Interviewer: How does a nanobody grip a patch of hydrophobic side chains mixed with exposed backbone and bordered by acidic residues? That is the problem posed by this bacterial DUF523 domain-containing protein.

The target sequence is: MITVSACLCGVNCRYDGRNSYHNALMEKLASEDFLPVCPEVLGGLSVPRTPARIIGGTGYNVLKGTARVINDKGRDVTGAFLKGAFAVLAILQEHSVSRCYVKDKSPSCGFGKGSLANNRITGVCSALLDQKGIQVIEIPSEK

The starting nanobody is: DVQLQASGGGSVQAGGSLRLSCVASQNISDFFLMGWYRQVPGSQRERVALIVENFIKYAGSVEGRFTISRDNAKNSIYLQMNNLKPEDSAVYYCRAYSIGSYWGQGTQVTVSS

Folding the sequences together gives this model.
């Protein structure tokens, strides 16, 4: 069993109510048993929603309590991001998932660990999964 | 507190059909993902069908025979099971995901040859 960021599967769960359907990935996974997940929606955030970013570090810092997730209206949504990340982890643990595919450039799903590009970030959910030894594979947007 | 009530199980001969229903105690539009699982004694629960908005995925063993659907007005999801086989005999469960994960009570499906 694997998980995939739901927007890559064509689910309209992005902050703007759109998706990021990834044709090549969906073809690759056509015969696989996978579960679409969206940490932000699972954490109780709406669709659409105000976009957010991590302030004071990466998703690893948010897990340690030394950074926060603030949306563009200045509201602190750290709690929702943490709840969503742990909800995804619980799903993965129940299904013995060892691998997940995540969308790039997301404060929940981004996984820039080991990247040479300085504008890459590691989101709250991806950081949690990485710390738990789950293989996180970042999928850049098509276009 | 979320309650899921599955129903519509029963006995049928091979080649027959059944329709399972799962009614939620709250508005099902609040759930991110819903689905059907099944379990035979001594085995793990297996996922049969998933629905997330317009995204639908079936287990290979039931694709083309089973259809999941959603009716928001009735707070229900359904599983139409056609061309049933003895290996489809199991307890069927519905499941819903939001901030938490919830299981319905099971409903028994028995398919005789």
């Amino acid at each position: 069993m694997i998980t995939v960021s739901a927007c890559l599967c064509g689910v309209n769960c992005r902050y703007d109510g759109r998706n990021s359907y990834h044709n090549a990935l969906m073809e690759k996974l056509a015969s696989e048993d996978f579960l679409p997940v969206c940490p932000e929606v699972l954490g109780g955030l709406s669709v659409p929603r105000t976009p957010a970013r991590i302030i004071g570090g990466t998703g690893y810092n948010v897990l340690k309590g030394t950074a926060r997730v603030i949306n563009d209206k200045g509201r602190d949504v750290t709690g929702a991001f943490l709840k969503g990340a742990f909800a995804v982890l619980a799903i993965l643990q129940e299904h013995s998932v060892s691998r997940c595919y995540v969308k790039d450039k997301s404060p929940s799903c981004g996984f820039g660990k080991g990247s040479l590009a300085n504008n890459r970030i590691t989101g709250v959910c991806s950081a949690l999964l990485d710390q738990k030894g789950i293989q996180v594979i970042e999928i850049p947007s098509e276009k | 507190d979320v309650q899921l009530q599955a129903s519509g199980g029963g006995s049928v001969q091979a080649g027959g059909s059944l329709r399972l229903s799962c009614v939620a105690s709250q508005n099902i539009s609040d759930f991110f993902l819903m689905g059907w699982y099944r379990q035979v004694p001594g085995s793990q629960r297996e996922r049969v069908a998933l629905i997330v908005e317009n995204f639908i995925k079936y287990a290979g063993s039931v694709e083309g025979r089973f259809t999941i659907s959603r009716d928001n007005a009735k707070n229900s999801i359904y599983l139409q099971m056609n061309n049933l086989k003895p290996e489809d005999s199991a307890v069927y469960y519905c499941r819903a995901y939001s901030i938490g994960s919830y299981w319905g009570q099971g409903t028994q499906v028995t398919v005789s040859s």

Designer: Every structure and binding effect here is a computed prediction, not an experimental finding. Each step compares one mutation with the template, the best design so far. Numbering is sequential along each chain, without an antibody scheme.

Interviewer: Is the nanobody likely to gain or lose affinity with Leu50Arg, in CDR2?

Designer: Likely to lose it. Leucine rests against target Leu35 and Pro36, while the arginine variant cannot be placed reliably. A charge probably suits that nonpolar surface poorly.

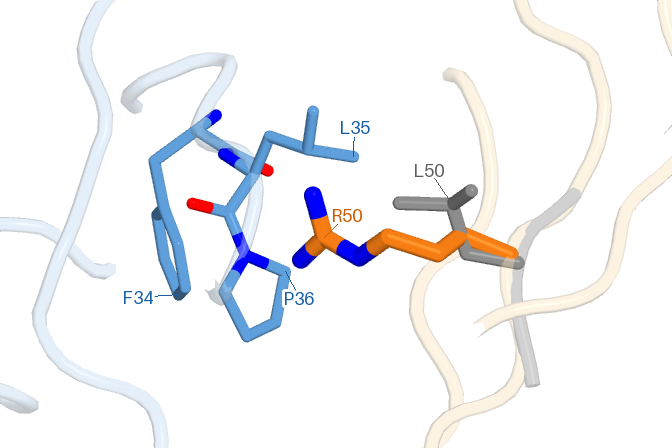
Leu50Arg overlaid on the template's pose near target Phe34, Leu35 and Pro36, with the old side chain gray, the new orange and target residues blue. Only one of the repeated predictions is pictured each time, with dashes for its possible hydrogen bonds; the text goes by what most predictions agree on, which may be fewer bonds.

Interviewer: How does Phe55Met, also in CDR2, fare?

Designer: It is predicted to fare worse. The ring touches target Cys9, Val11, Phe34 and Pro36; with methionine, the binding arrangement is uncertain. Hydrophobicity alone may not replace a broad, rigid ring.

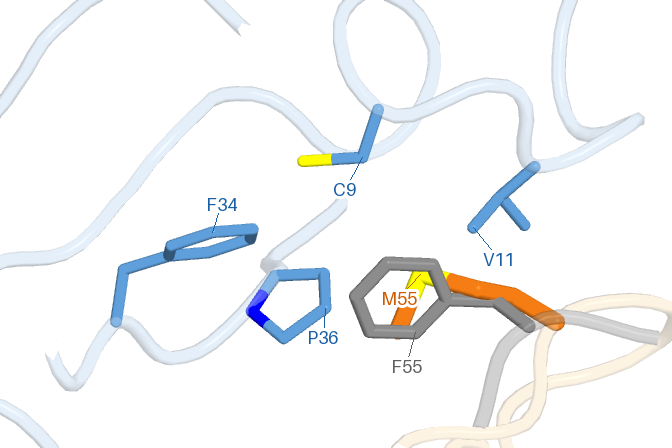
Phe55Met beside target Cys9, Val11, Phe34 and Pro36.

Interviewer: Is Phe32Tyr, in CDR1, an upgrade?

Designer: More of a predicted sidegrade, so the template stays. Phenylalanine nestles among target Ala6, Val37, Cys38, Val41 and Leu42. Tyrosine loses the Ala6 contact but hydrogen-bonds to the backbone of Pro36, Val37 and Cys38, perhaps just repaying the cost of burying its hydroxyl.

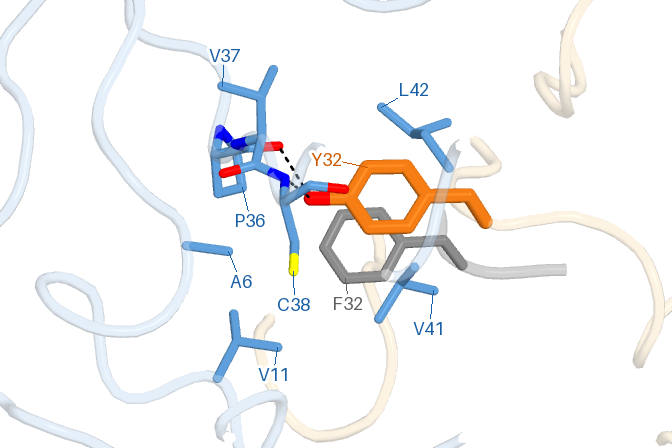
Phe32Tyr among target Ala6, Pro36, Val37, Cys38, Val41 and Leu42.

Interviewer: Would Ile99Met, in CDR3, make binding weaker or stronger?

Designer: Probably neither, by prediction. Isoleucine only grazes target Leu42, Gly43, Lys83 and Ala87. Methionine leans on Lys83 without apparent benefit and is not kept.

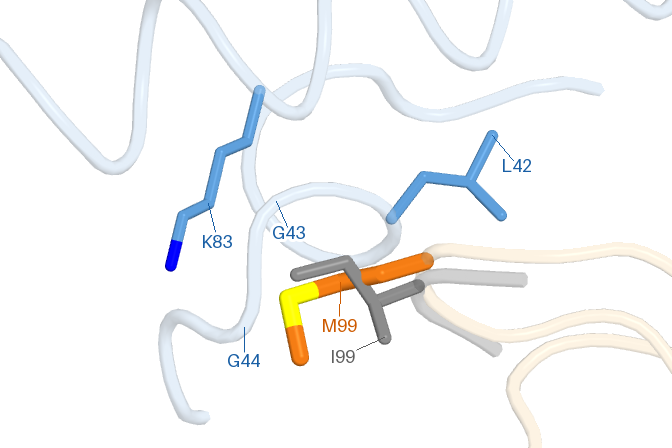
Ile99Met near target Leu42, Gly43, Gly44 and Lys83.

Interviewer: Does Lys57Tyr, in CDR2, improve, impair or maintain binding?

Designer: It is expected to impair it. Lysine hydrogen-bonds to the backbone of target Glu32 and lies against Phe34. Tyrosine yields no dependable pose; its stiff ring may be unable to do both jobs.

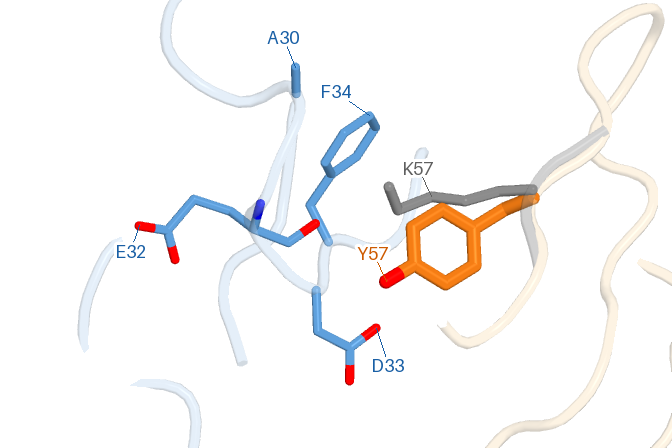
Lys57Tyr overlaid on the template's pose near target Ala30, Glu32, Asp33 and Phe34.

Interviewer: Is binding diminished or enhanced with Ile99Asp?

Designer: Diminished, the model predicts. Isoleucine's light contacts give way to an uncertain complex. Although target Lys83 is nearby, a carboxylate may be costly to strip of water beside Leu42 and Ala87.

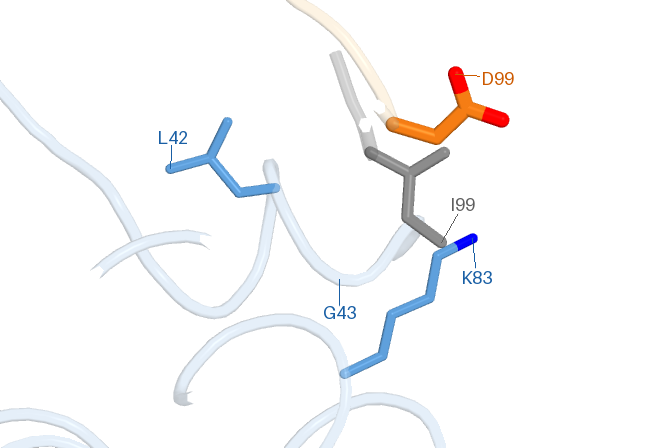
Ile99Asp near target Leu42, Gly43 and Lys83.

Interviewer: Is Lys57Gln likely to gain or lose affinity?

Designer: A loss is predicted, with no trustworthy placement. Glutamine can donate hydrogen bonds, but it is shorter and neutral, suggesting that lysine's reach to the target's Glu32 backbone, its charge, or both matter.

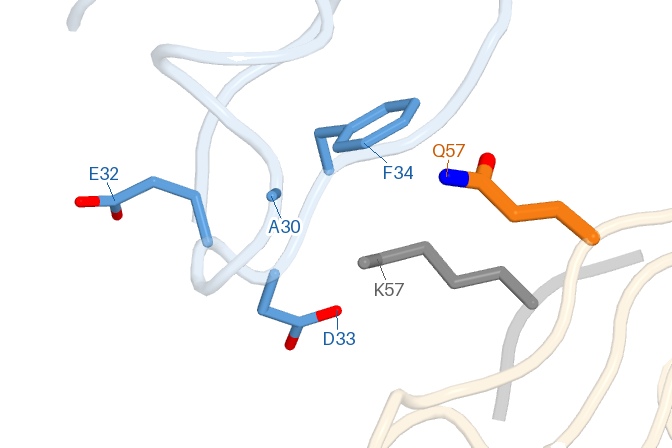
Lys57Gln beside target Ala30, Glu32, Asp33 and Phe34.

Interviewer: How does Phe55Lys fare against the template?

Designer: Far worse in the prediction, which settles on no clear pose. The likely cause is trading the ring's packing around target Val11 and Pro36 for a charge in hydrophobic surroundings.

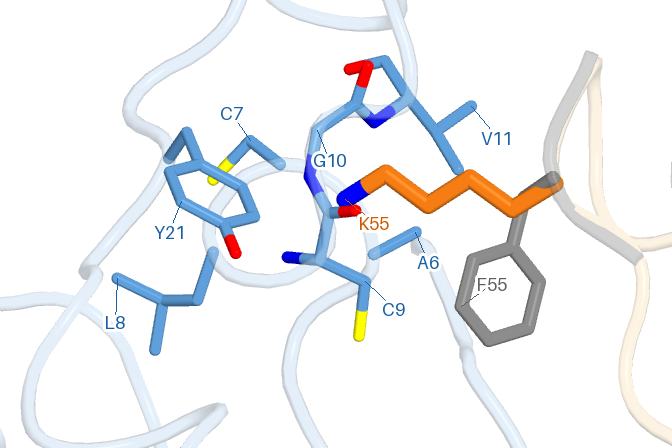
Phe55Lys overlaid on the template's pose near target Cys9, Gly10, Val11 and Tyr21.

Interviewer: Is Lys57Arg an upgrade?

Designer: A computed sidegrade, so lysine stays. Arginine preserves the contacts with target Glu32 and Phe34 and adds a hydrogen bond to the Ala30 backbone. That fits a preference for a long, positive donor here.

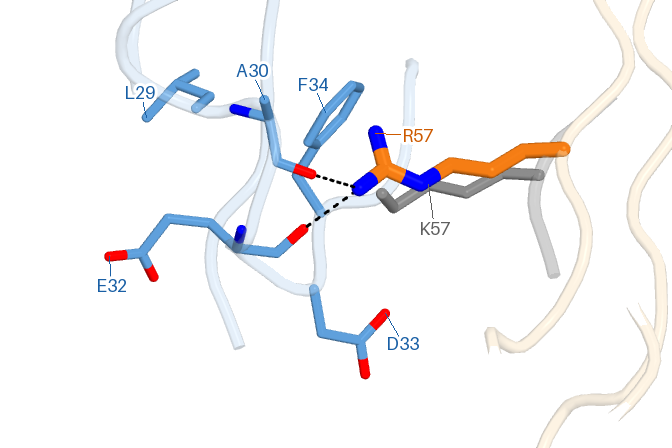
Lys57Arg beside target Leu29, Ala30, Glu32, Asp33 and Phe34.

Interviewer: Would the Ile99Ala variant bind more weakly or more strongly?

Designer: More strongly, the model says, and it becomes the template. Alanine still brushes target Leu42, Lys83 and Ala87, though not Gly43, and binder Leu50 loses contact with target Leu35. These contacts do not explain the gain; perhaps a small, neutral side chain lets the loop settle more easily.

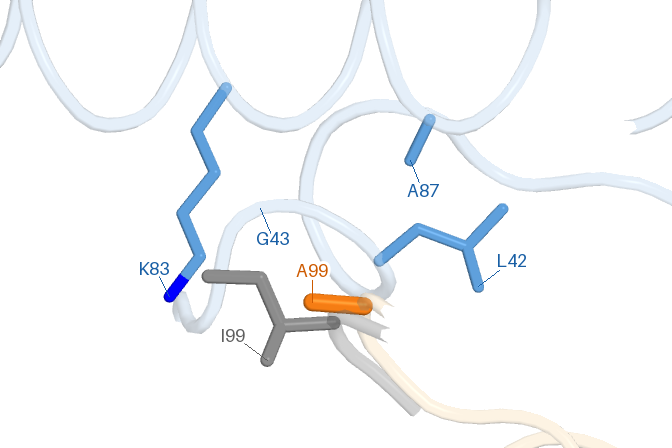
Ile99Ala near target Leu42, Gly43, Lys83 and Ala87.

Interviewer: Does Val52Ala, in CDR2, improve, impair or maintain binding?

Designer: It greatly improves predicted binding and joins Ala99 in the template. Either side chain touches target Val11, but the neighbors shift. Binder Phe32 now reaches Val11 too, binder Leu33 moves from target Leu35 to Pro36, and binder Leu50 regains Leu35. Framework Arg47 loses its hydrogen bond to the target's Phe34 backbone. Less bulk plausibly lets the hydrophobic surfaces fit more closely.

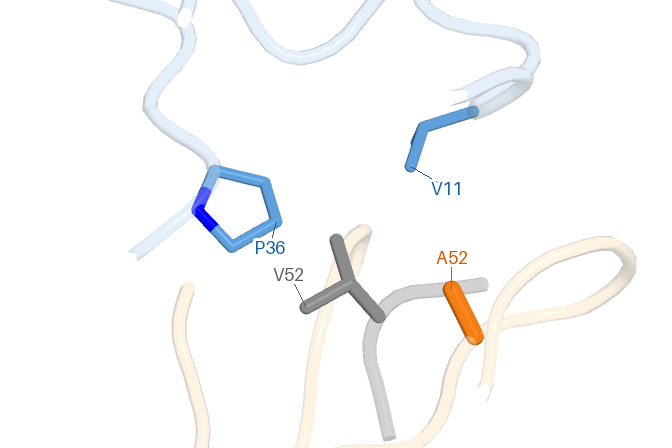
Val52Ala beside target Val11 and Pro36.

Interviewer: Is binding enhanced or diminished with Gly100Leu, in CDR3?

Designer: Sharply diminished, by prediction. Glycine forms a backbone-to-backbone hydrogen bond with target Leu42, whereas leucine makes no lasting contact. Binder Ser98 also loses its backbone bond to Leu42, and binder Arg47 its packing against target Leu35. A new hydrogen bond from binder Glu53 to target Asn12 does not compensate. Glycine probably permits a loop shape that leucine disrupts.

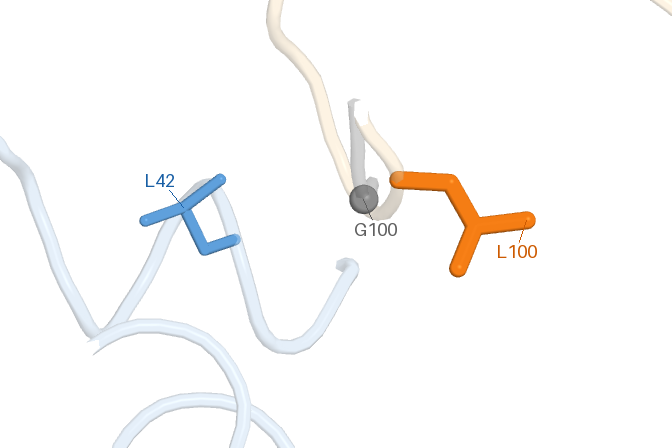
Gly100Leu near target Leu42.

Interviewer: Is Phe55Gln likely to gain or lose affinity?

Designer: A large loss is expected, and the pose is unresolved. A polar amide presumably cannot replace the ring against target Cys9, Val11, Phe34 and Pro36, even without lysine's charge.

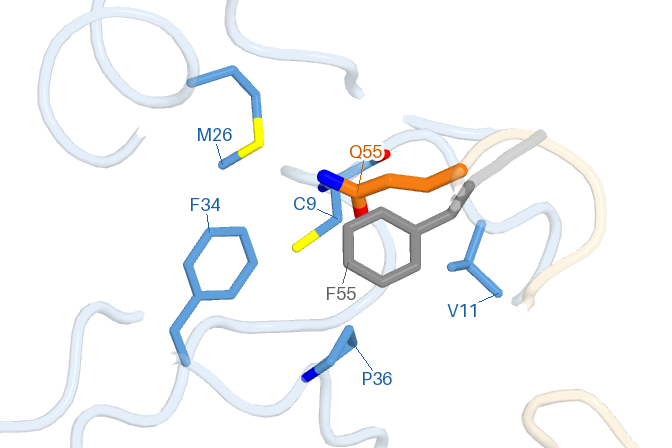
Phe55Gln overlaid on the template's pose near target Cys9, Val11, Phe34 and Pro36.

Interviewer: How does Phe32Tyr fare on the current template?

Designer: It is predicted to fare better, and it is carried forward. Tyrosine retains all of phenylalanine's packing, including target Ala6 and Val11, while hydrogen-bonding to the backbone of Pro36 and Cys38. Earlier, it gave up Ala6. The alanine mutations may have seated the ring so that its hydroxyl fits without that sacrifice, a reminder that a mutation's value depends on its surroundings.

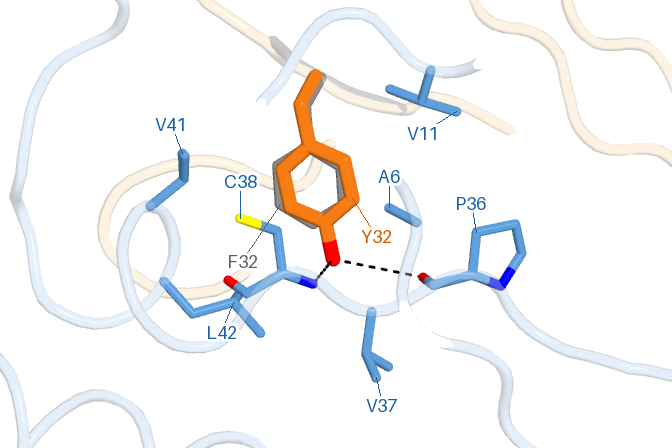
Phe32Tyr among target Ala6, Val11, Pro36, Val37, Cys38, Val41 and Leu42.

Interviewer: Is Glu53Gln, in CDR2, an upgrade?

Designer: A sidegrade in the model, so glutamate stays. Both residues merely skim target Asn12, which suggests the charge matters little here.

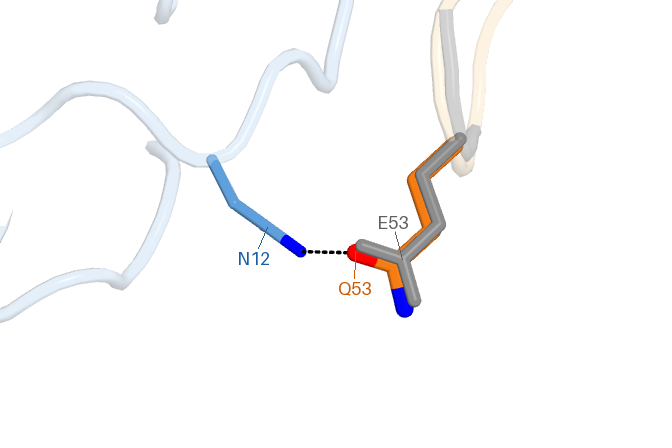
Glu53Gln near target Asn12.

Interviewer: Which design comes out best overall?

Designer: The one combining Phe32Tyr, Val52Ala and Ile99Ala. It is predicted to bind far better than the start, with a confidently modelled interface.

Its sequence is: DVQLQASGGGSVQAGGSLRLSCVASQNISDFYLMGWYRQVPGSQRERVALIAENFIKYAGSVEGRFTISRDNAKNSIYLQMNNLKPEDSAVYYCRAYSAGSYWGQGTQVTVSS

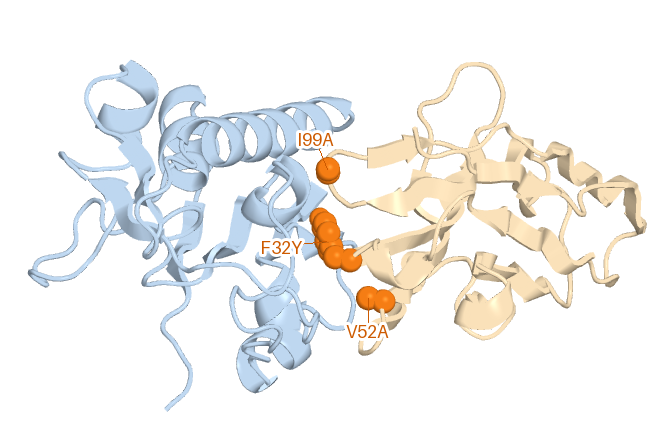
The final complex, with the target pale blue, the binder pale orange and the mutated side chains as orange spheres.

Interviewer: What does this target want from a binder?

Designer: The predictions favor aromatic rings on the hydrophobic patch: binder Phe55, and Tyr32 with its hydroxyl reaching the target backbone. Binder Leu33, Leu50 and Tyr97 extend that packing, while small alanines suit positions 52 and 99. Binder Ser98 and Gly100 pair their backbone with that of target Leu42.

Around the edge, they favor a long, positive side chain at binder position 57, alongside salt bridges from binder Arg47 to target Asp33 and binder Arg95 to target Glu94. On the binder, they argue against arginine at 50, aspartate at 99, losing the ring at 55, neutral replacements at 57 and a bulky residue at 100.